# Editing an antibody against a DUF1922 protein

The surface this antibody Fv covers has two parts: a largely hydrophobic strand with adjoining loops, and a helix where charged side chains surround a tyrosine and small alanines. It belongs to a DUF1922 domain-containing protein from Thermoprotei.

Target: MLVSARYRCVVCGRVFPKGQGIVLSYGDLTLSFHSSRCASRFFKSLVERVPREELKGYVKKIMEEYEEALSQREKARAKKI

Starting design: VH: DVQLKQSGPGLVQPSQSLSITCTVSGFSLTSYAVHWVRQSPGKGLEWLGVILPGGLIIYNAAFISRLTISKDNSKSQVFFKMNSLQANDTGIYYCGRSEGLGGMDYWGQGTSVTVSS VL: DIQMTQTTSSLSASLGDRVTISCRASQDGGVGANWYQQKPDGTVKLLIYYVAKLQSGVPSRFSGSGSGTDYSLTISNLEQEDIATYFCQQNDPFSVTFGGGTKLEIK

Co-folded model of the target and the binder:
Amino acid sequence: MLVSARYRCVVCGRVFPKGQGIVLSYGDLTLSFHSSRCASRFFKSLVERVPREELKGYVKKIMEEYEEALSQREKARAKKI
Amino acid sequence: DVQLKQSGPGLVQPSQSLSITCTVSGFSLTSYAVHWVRQSPGKGLEWLGVILPGGLIIYNAAFISRLTISKDNSKSQVFFKMNSLQANDTGIYYCGRSEGLGGMDYWGQGTSVTVSS
Amino acid sequence: DIQMTQTTSSLSASLGDRVTISCRASQDGGVGANWYQQKPDGTVKLLIYYVAKLQSGVPSRFSGSGSGTDYSLTISNLEQEDIATYFCQQNDPFSVTFGGGTKLEIK
Repeated sequence: MLVSARYRCVVCGRVFPKGQGIVLSYGDLTLSFHSSRCASRFFKSLVERVPREELKGYVKKIMEEYEEALSQREKARAKKI
Repeated sequence: DVQLKQSGPGLVQPSQSLSITCTVSGFSLTSYAVHWVRQSPGKGLEWLGVILPGGLIIYNAAFISRLTISKDNSKSQVFFKMNSLQANDTGIYYCGRSEGLGGMDYWGQGTSVTVSS
Repeated sequence: DIQMTQTTSSLSASLGDRVTISCRASQDGGVGANWYQQKPDGTVKLLIYYVAKLQSGVPSRFSGSGSGTDYSLTISNLEQEDIATYFCQQNDPFSVTFGGGTKLEIK
């Protein structure tokens, strides 16, 4: 099928059709993952290669956002019973 | 004064391409993500994709074969191009910004698109 | 993808009423639902994010709540300007989905 794209997972090599999996674009790079597990493995490998000082600020900011989100959800659940 | 202003054609022939430019002001494209969303009577609000501050693009998997999102940080412009439009692509197309895990806090005015036959 | 369901497509209420709009997700996206207001002219505003966090500049008569995959938006003192359609929305790690909307009309 000429109009139907197929992707190959960059982690495990499994081929999958468009509309499935996870496909990301960054410049001329295409990152395709057939599953969330493969995406997690890729991003773990990426994080392992970046010097701590380049990540530190982003890690803290992300943690703070999730802490706020969790706090808001806890307050929202207090009305439950 | 955060603003997203959209341009592009409102009437499109079948099988043609739609191009919309979202010009932003009051913020940097290196700090905020920009999403594309369309609204149609039959399908409501439908997310099409996002370009992140660092340049990573995430597409709705259903549209990736015919949709291209790009940006020029120095011109404060985000570009949307969708190919091979059909009648069911008729709707209002929006750009909108977000930060981190948050929602889309500012939206463009919308571009009304009609795919005539 | 997470599916967001707003079973009530239209709702009528009187000025001053307390109105609750419901939204159910097929699964939890992690940070919960956001809520948007779309005015009749097409203008869209974020009202609530992280389930219950009020966006800056939004009147305090708006509030959000949720438990599990069930989310609600409440307007405690309905005003004429609240005529709009209300959408819930959730992020999945690589996608975004919206509810079908609830149109609020004032009698």

All structures and outcomes here come from computer prediction, not from measurement. Numbering runs sequentially along each chain, without an antibody numbering scheme.

At the start, heavy-chain CDR-H2 lies along target residues Leu24 to Tyr26, and light-chain Phe94 rests on target Ile22 and Leu24. Heavy-chain Leu101 and the light chain's first two CDRs cover the helix.

## Heavy-chain L52A and G54S

This candidate is predicted to bind more tightly than the starting design. Both edits sit in CDR-H2, where position 52 has no stable target contact and position 54 only grazes target Tyr26, before and after. The gains lie in the heavy-chain framework: Ala61 adds a backbone hydrogen bond with target Gly19, and Ile64 settles against target Tyr7. The pair may act indirectly, by adjusting the loop's shape. Both edits enter the running best.

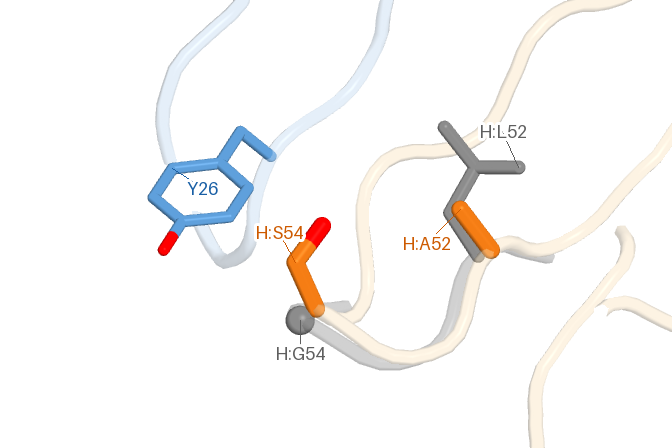
Heavy-chain G54S and L52A near target Tyr26, with old side chains gray, new ones orange and target residues blue. Only one of the repeated predictions is pictured each time, with dashes for its possible hydrogen bonds; some don't hold up in repeat predictions, and the text doesn't count them.

## Heavy-chain A52L, S54G and E99L with light-chain V31I

Predicted binding is much weaker than for the running best. Reversing the CDR-H2 edits coincides with losing the new contacts to target Gly19 and Tyr7. In CDR-H3, Leu99 gives up the glutamate's faint contact with target Lys61, while light-chain Ile31 covers target Tyr66 and Ala69 as valine did. The reversal plausibly explains part of the drop, and all these edits are discarded.

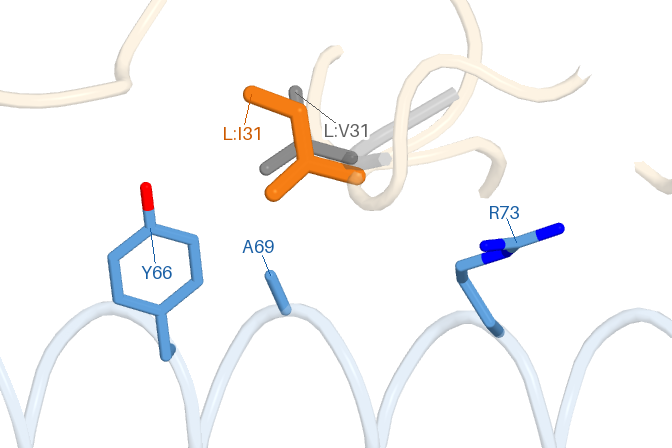
Light-chain V31I beside target Tyr66, Ala69 and Arg73.

## Light-chain V51A and F94Y

The pair is predicted to bind far more weakly, and the model cannot place the antibody reliably. In the running best, Val51 of CDR-L2 leans on target Arg73 and Ala76, and Phe94 of CDR-L3 nestles among target Ile22, Leu24, Ala39 and Phe43. Alanine removes packing surface and tyrosine adds a hydroxyl, but without a trustworthy structure the cause stays open.

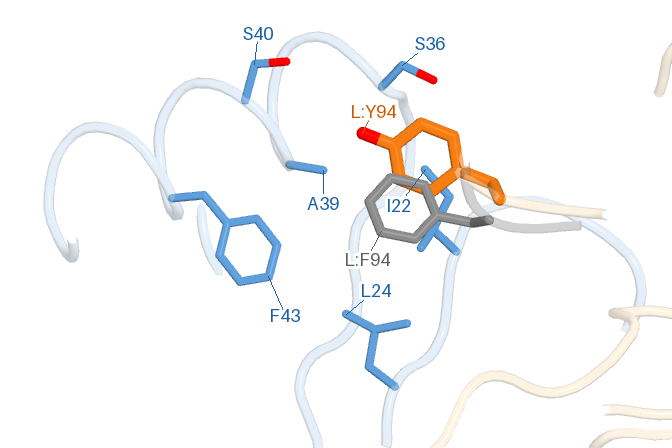
Light-chain F94Y, overlaid on the earlier pose, among target Ile22, Leu24, Ala39 and Phe43.

## Heavy-chain I57V and L101I with light-chain V31T and G32Y

Here the prediction is weaker binding. Heavy-chain Val57 keeps the backbone hydrogen bond to target Ser25. Heavy-chain Ile101 still meets target Glu65 and Tyr66 but loses leucine's backbone hydrogen bond to Glu65.

In light-chain CDR-L1, Thr31 leaves target Tyr66 and Ala69, and Tyr32 takes over that patch while also covering target Arg73. Light-chain Gly68 loses its hydrogen bond to that arginine. The added aromatic packing apparently does not repay these losses, and the running best stands.

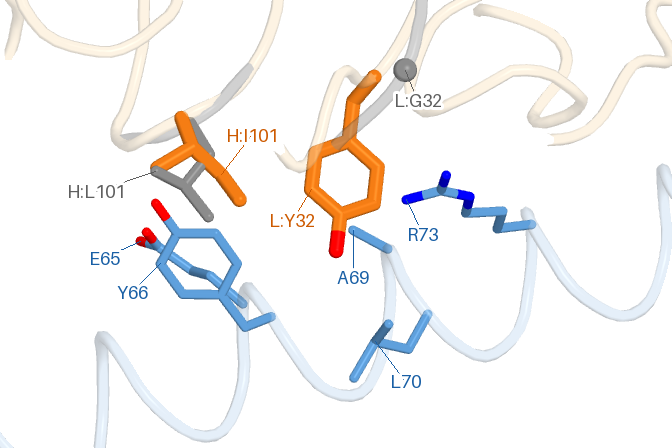
Heavy-chain L101I and light-chain G32Y beside target Glu65, Tyr66, Ala69 and Arg73.

## Heavy-chain S54A and L101Q with light-chain D28N and Y50R

Much weaker binding is expected, with no dependable pose. Light-chain Asn28 lacks the charge behind aspartate's salt bridge to target Arg73. Light-chain Arg50 replaces a ring lying across target Glu68, Ala69 and Gln72, and heavy-chain Gln101 puts a polar group where leucine met target Tyr66. Any of these could outweigh the change at the peripheral heavy-chain position 54.

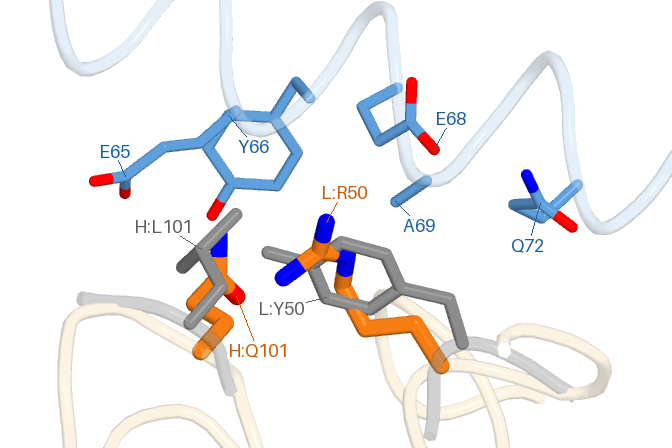
Light-chain Y50R and heavy-chain L101Q, overlaid on the earlier pose, with target Glu65, Tyr66, Glu68, Ala69 and Gln72.

## Heavy-chain S54G with light-chain V31P, V51A and S95Q

This set is also predicted to bind far more weakly, leaving the docking uncertain. Light-chain Val31 and Val51 both lay against the target helix, whereas light-chain Ser95 had no lasting contact and heavy-chain Ser54 only a marginal one. Proline restricts the backbone and may distort CDR-L1, though its effect is not isolated.

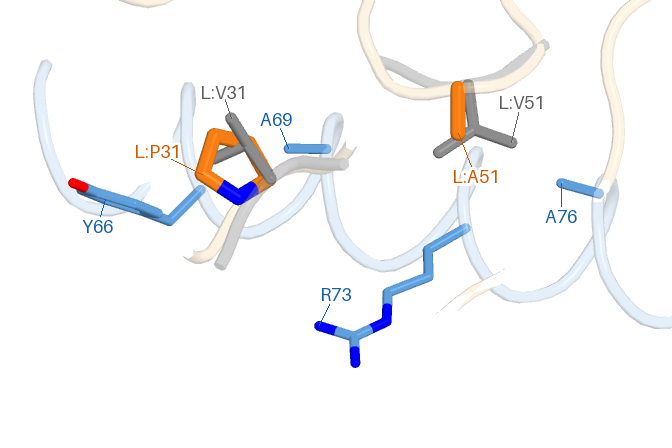
Light-chain V31P and V51A with target Tyr66, Ala69, Arg73 and Ala76.

## Heavy-chain I57V with light-chain Y50T

The model predicts much weaker binding and finds no convincing arrangement. Heavy-chain Val57 preserved its contacts with target Ser25 in an earlier candidate, so suspicion falls on light-chain Thr50. Threonine is probably too short to span target Glu68, Ala69 and Gln72 as tyrosine does.

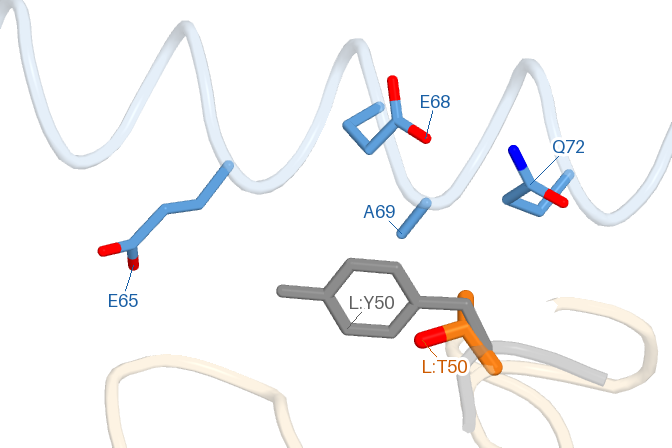
Light-chain Y50T with target Glu65, Glu68, Ala69 and Gln72.

## Heavy-chain G55D with light-chain G30S, G32D and Y50R

This candidate loses a clear pose and is expected to bind far more weakly. Heavy-chain Gly55 skimmed target Ser25 and Tyr26. Light-chain Gly30 hydrogen-bonded to target Arg73 through its backbone, with Gly32 close by. An aspartate near that arginine looks attractive on charge alone, but replacing glycines can alter a loop, and the light-chain Tyr50 ring is again missing.

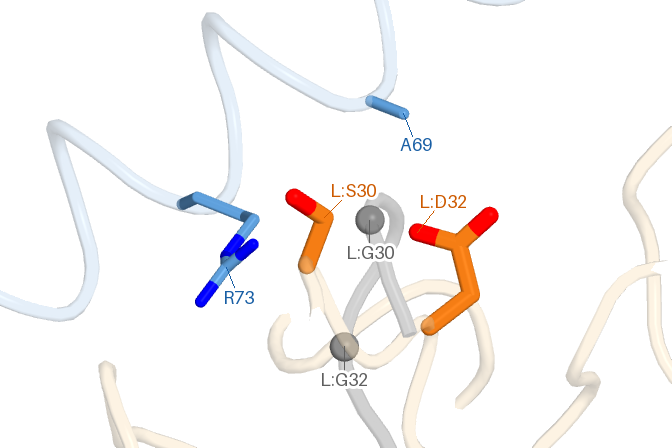
Light-chain G30S and G32D, overlaid on the earlier pose, near target Ala69 and Arg73.

## Heavy-chain L101H with light-chain G32S, A52T and F94W

Computed binding is much weaker, and the geometry is unresolved. Every edit adds bulk or polarity at the interface: heavy-chain His101 by target Glu65 and Tyr66, light-chain Ser32 by target Arg73, and light-chain Thr52 by target Ala76. Light-chain Trp94 may be too large for the hydrophobic patch that held phenylalanine.

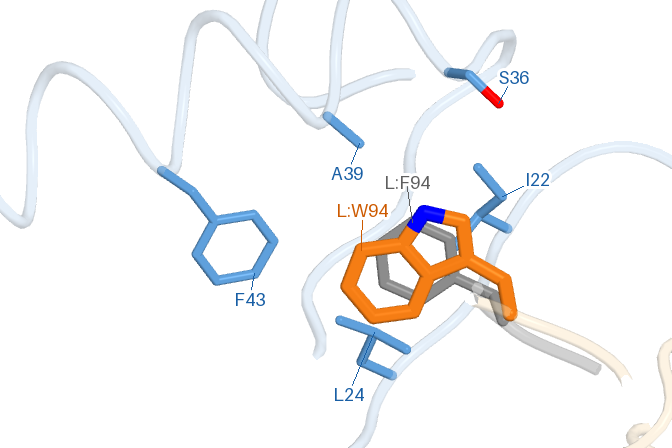
Light-chain F94W, overlaid on the earlier pose, among target Ile22, Leu24, Ala39 and Phe43.

## Light-chain G30W and F94V

These edits are predicted to weaken binding greatly, and no reliable complex emerges. Tryptophan brings a large ring to the spot where glycine's backbone bonded to target Arg73. Valine stays hydrophobic but has less reach toward target Ile22 and Leu24. Crowding at one site or underfilling at the other could be responsible.

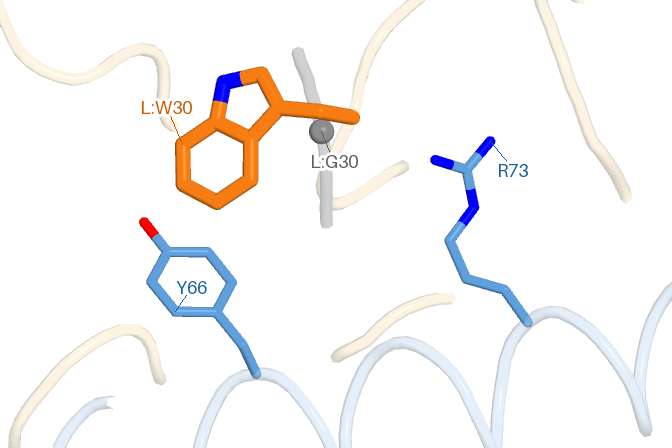
Light-chain G30W, overlaid on the earlier pose, near target Tyr66 and Arg73.

## Heavy-chain G55E with light-chain G30Q, V51A and F94Y

The combination is predicted to bind more tightly and becomes the running best. Light-chain Gln30 retains the backbone hydrogen bond to target Arg73, and heavy-chain Glu55 brushes target Ser25 to Gly27. Light-chain Ala51 only grazes target Ala76, while Tyr94 keeps target Ile22 and Leu24 but no longer packs against Ala39 and Phe43.

Elsewhere, heavy-chain Glu99 gains a salt bridge with target Lys61, and light-chain Gly66 a backbone hydrogen bond with target Ala76. The heavy chain's contacts with target Gly19 and Tyr7 disappear, suggesting a shift toward the helix. V51A and F94Y fared badly as a pair, so their effect evidently depends on G55E, G30Q or both.

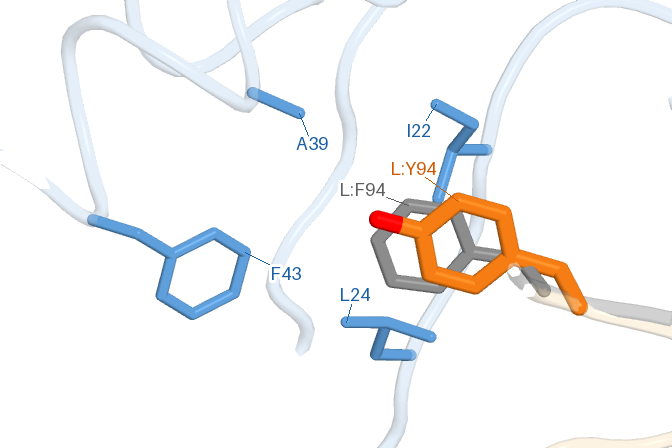
Light-chain F94Y with target Ile22, Leu24, Ala39 and Phe43.

## Light-chain Y50F and A52K

Far weaker binding is predicted against the new running best, with no settled pose. Phe50 keeps the ring but drops a hydroxyl that may suit the polar surroundings of target Glu68 and Gln72. Lys52 puts a long, positive side chain where alanine fitted against target Ala76, near target Arg73 and Arg77. Crowding or repulsion there is equally plausible.

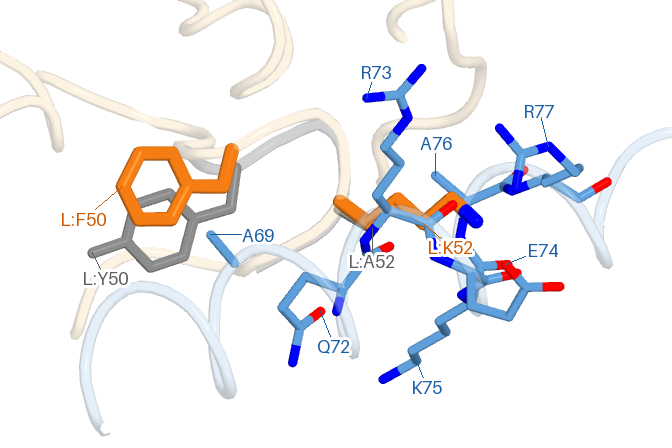
Light-chain Y50F and A52K, overlaid on the earlier pose, along target Ala69 and Gln72 to Arg77.

## Heavy-chain I57Q and I58K

This CDR-H2 variant is expected to bind much more weakly and cannot be positioned with confidence. Ile57 paired its backbone with target Ser25, and Ile58 rested on target Leu24. Branched hydrophobic residues suit strand pairing, so flexible polar replacements may loosen both the backbone match and the packing.

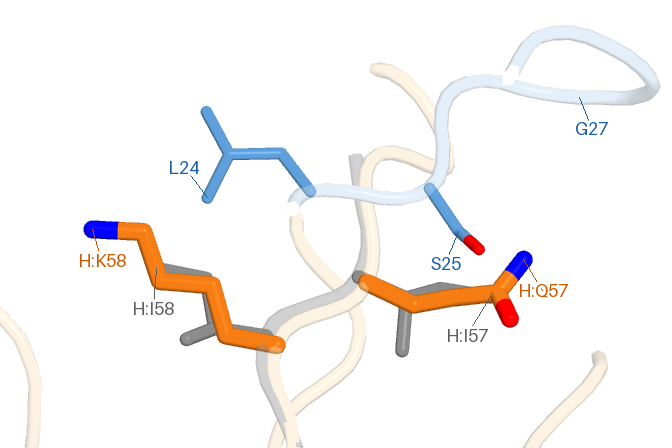
Heavy-chain I57Q and I58K, overlaid on the earlier pose, beside target Leu24, Ser25 and Gly27.

## Heavy-chain G102K and light-chain D92G

Tighter binding is predicted, and both edits join the running best. Neither position, in CDR-H3 and CDR-L3 respectively, holds a stable target contact before or after. Light-chain Val31, however, regains its packing on target Tyr66 and Ala69. The loops may settle differently, but the contacts do not reveal how.

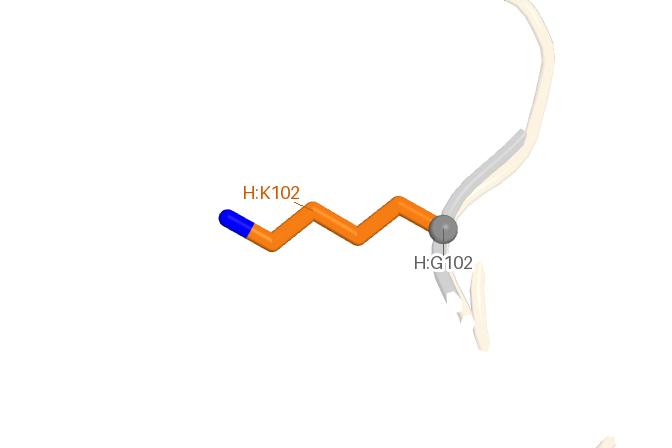
Heavy-chain G102K, with no target residue close enough to be drawn.

## Heavy-chain L101V and light-chain Y50N

The candidate is predicted to bind far more weakly, without a credible pose, and is set aside. Heavy-chain Val101 shortens the side chain that met target Glu65 and Tyr66. Light-chain Asn50 removes the ring over target Glu68, Ala69 and Gln72. Together they probably leave adjacent parts of the helix poorly covered.

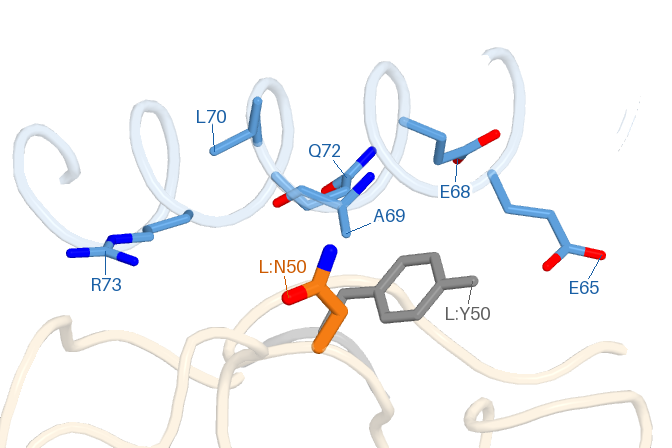
Light-chain Y50N, overlaid on the earlier pose, with target Glu65, Glu68, Ala69 and Gln72.

## The resulting design

The best design overall carries heavy-chain L52A, G54S, G55E and G102K with light-chain G30Q, V51A, D92G and F94Y. It is predicted to bind far more tightly than the start, with moderate confidence in its interface.

Final design: VH: DVQLKQSGPGLVQPSQSLSITCTVSGFSLTSYAVHWVRQSPGKGLEWLGVIAPSELIIYNAAFISRLTISKDNSKSQVFFKMNSLQANDTGIYYCGRSEGLKGMDYWGQGTSVTVSS VL: DIQMTQTTSSLSASLGDRVTISCRASQDGQVGANWYQQKPDGTVKLLIYYAAKLQSGVPSRFSGSGSGTDYSLTISNLEQEDIATYFCQQNGPYSVTFGGGTKLEIK

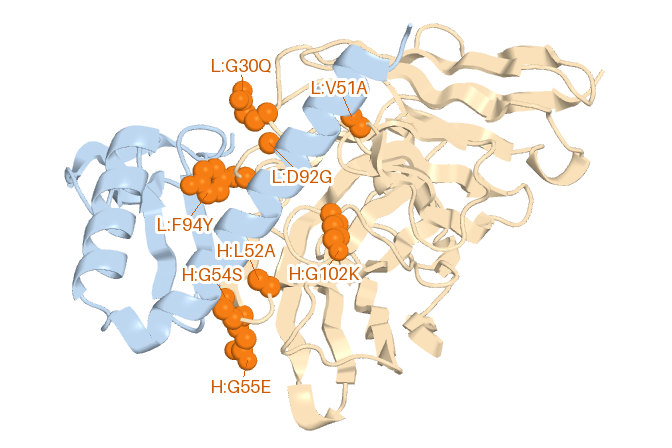
The final complex, with the target pale blue, the binder pale orange and side chains that differ from the start as orange spheres.

## What the target wants

Along the target strand, the predictions favor hydrophobic heavy-chain Leu56 and Ile58 over Leu24 and Tyr26, with heavy-chain position 57 pairing its backbone to Ser25. Target Ile22 and Leu24 suit phenylalanine or, in the right context, tyrosine at light-chain position 94.

On the helix, they favor heavy-chain Leu101 and light-chain Val31 around target Tyr66, light-chain Tyr50 across target Glu68, Ala69 and Gln72, and a small light-chain Ala52 against target Ala76. Target Arg73 takes a salt bridge from light-chain Asp28 and a backbone hydrogen bond from light-chain position 30.

The predictions argue against replacing light-chain Tyr50, Gly32 or Ala52 or heavy-chain Leu101, and against making heavy-chain positions 57 and 58 polar. Those edits always came with others, so each warning is an inference. The predicted gains come from combinations that preserve this core and alter the loops around it.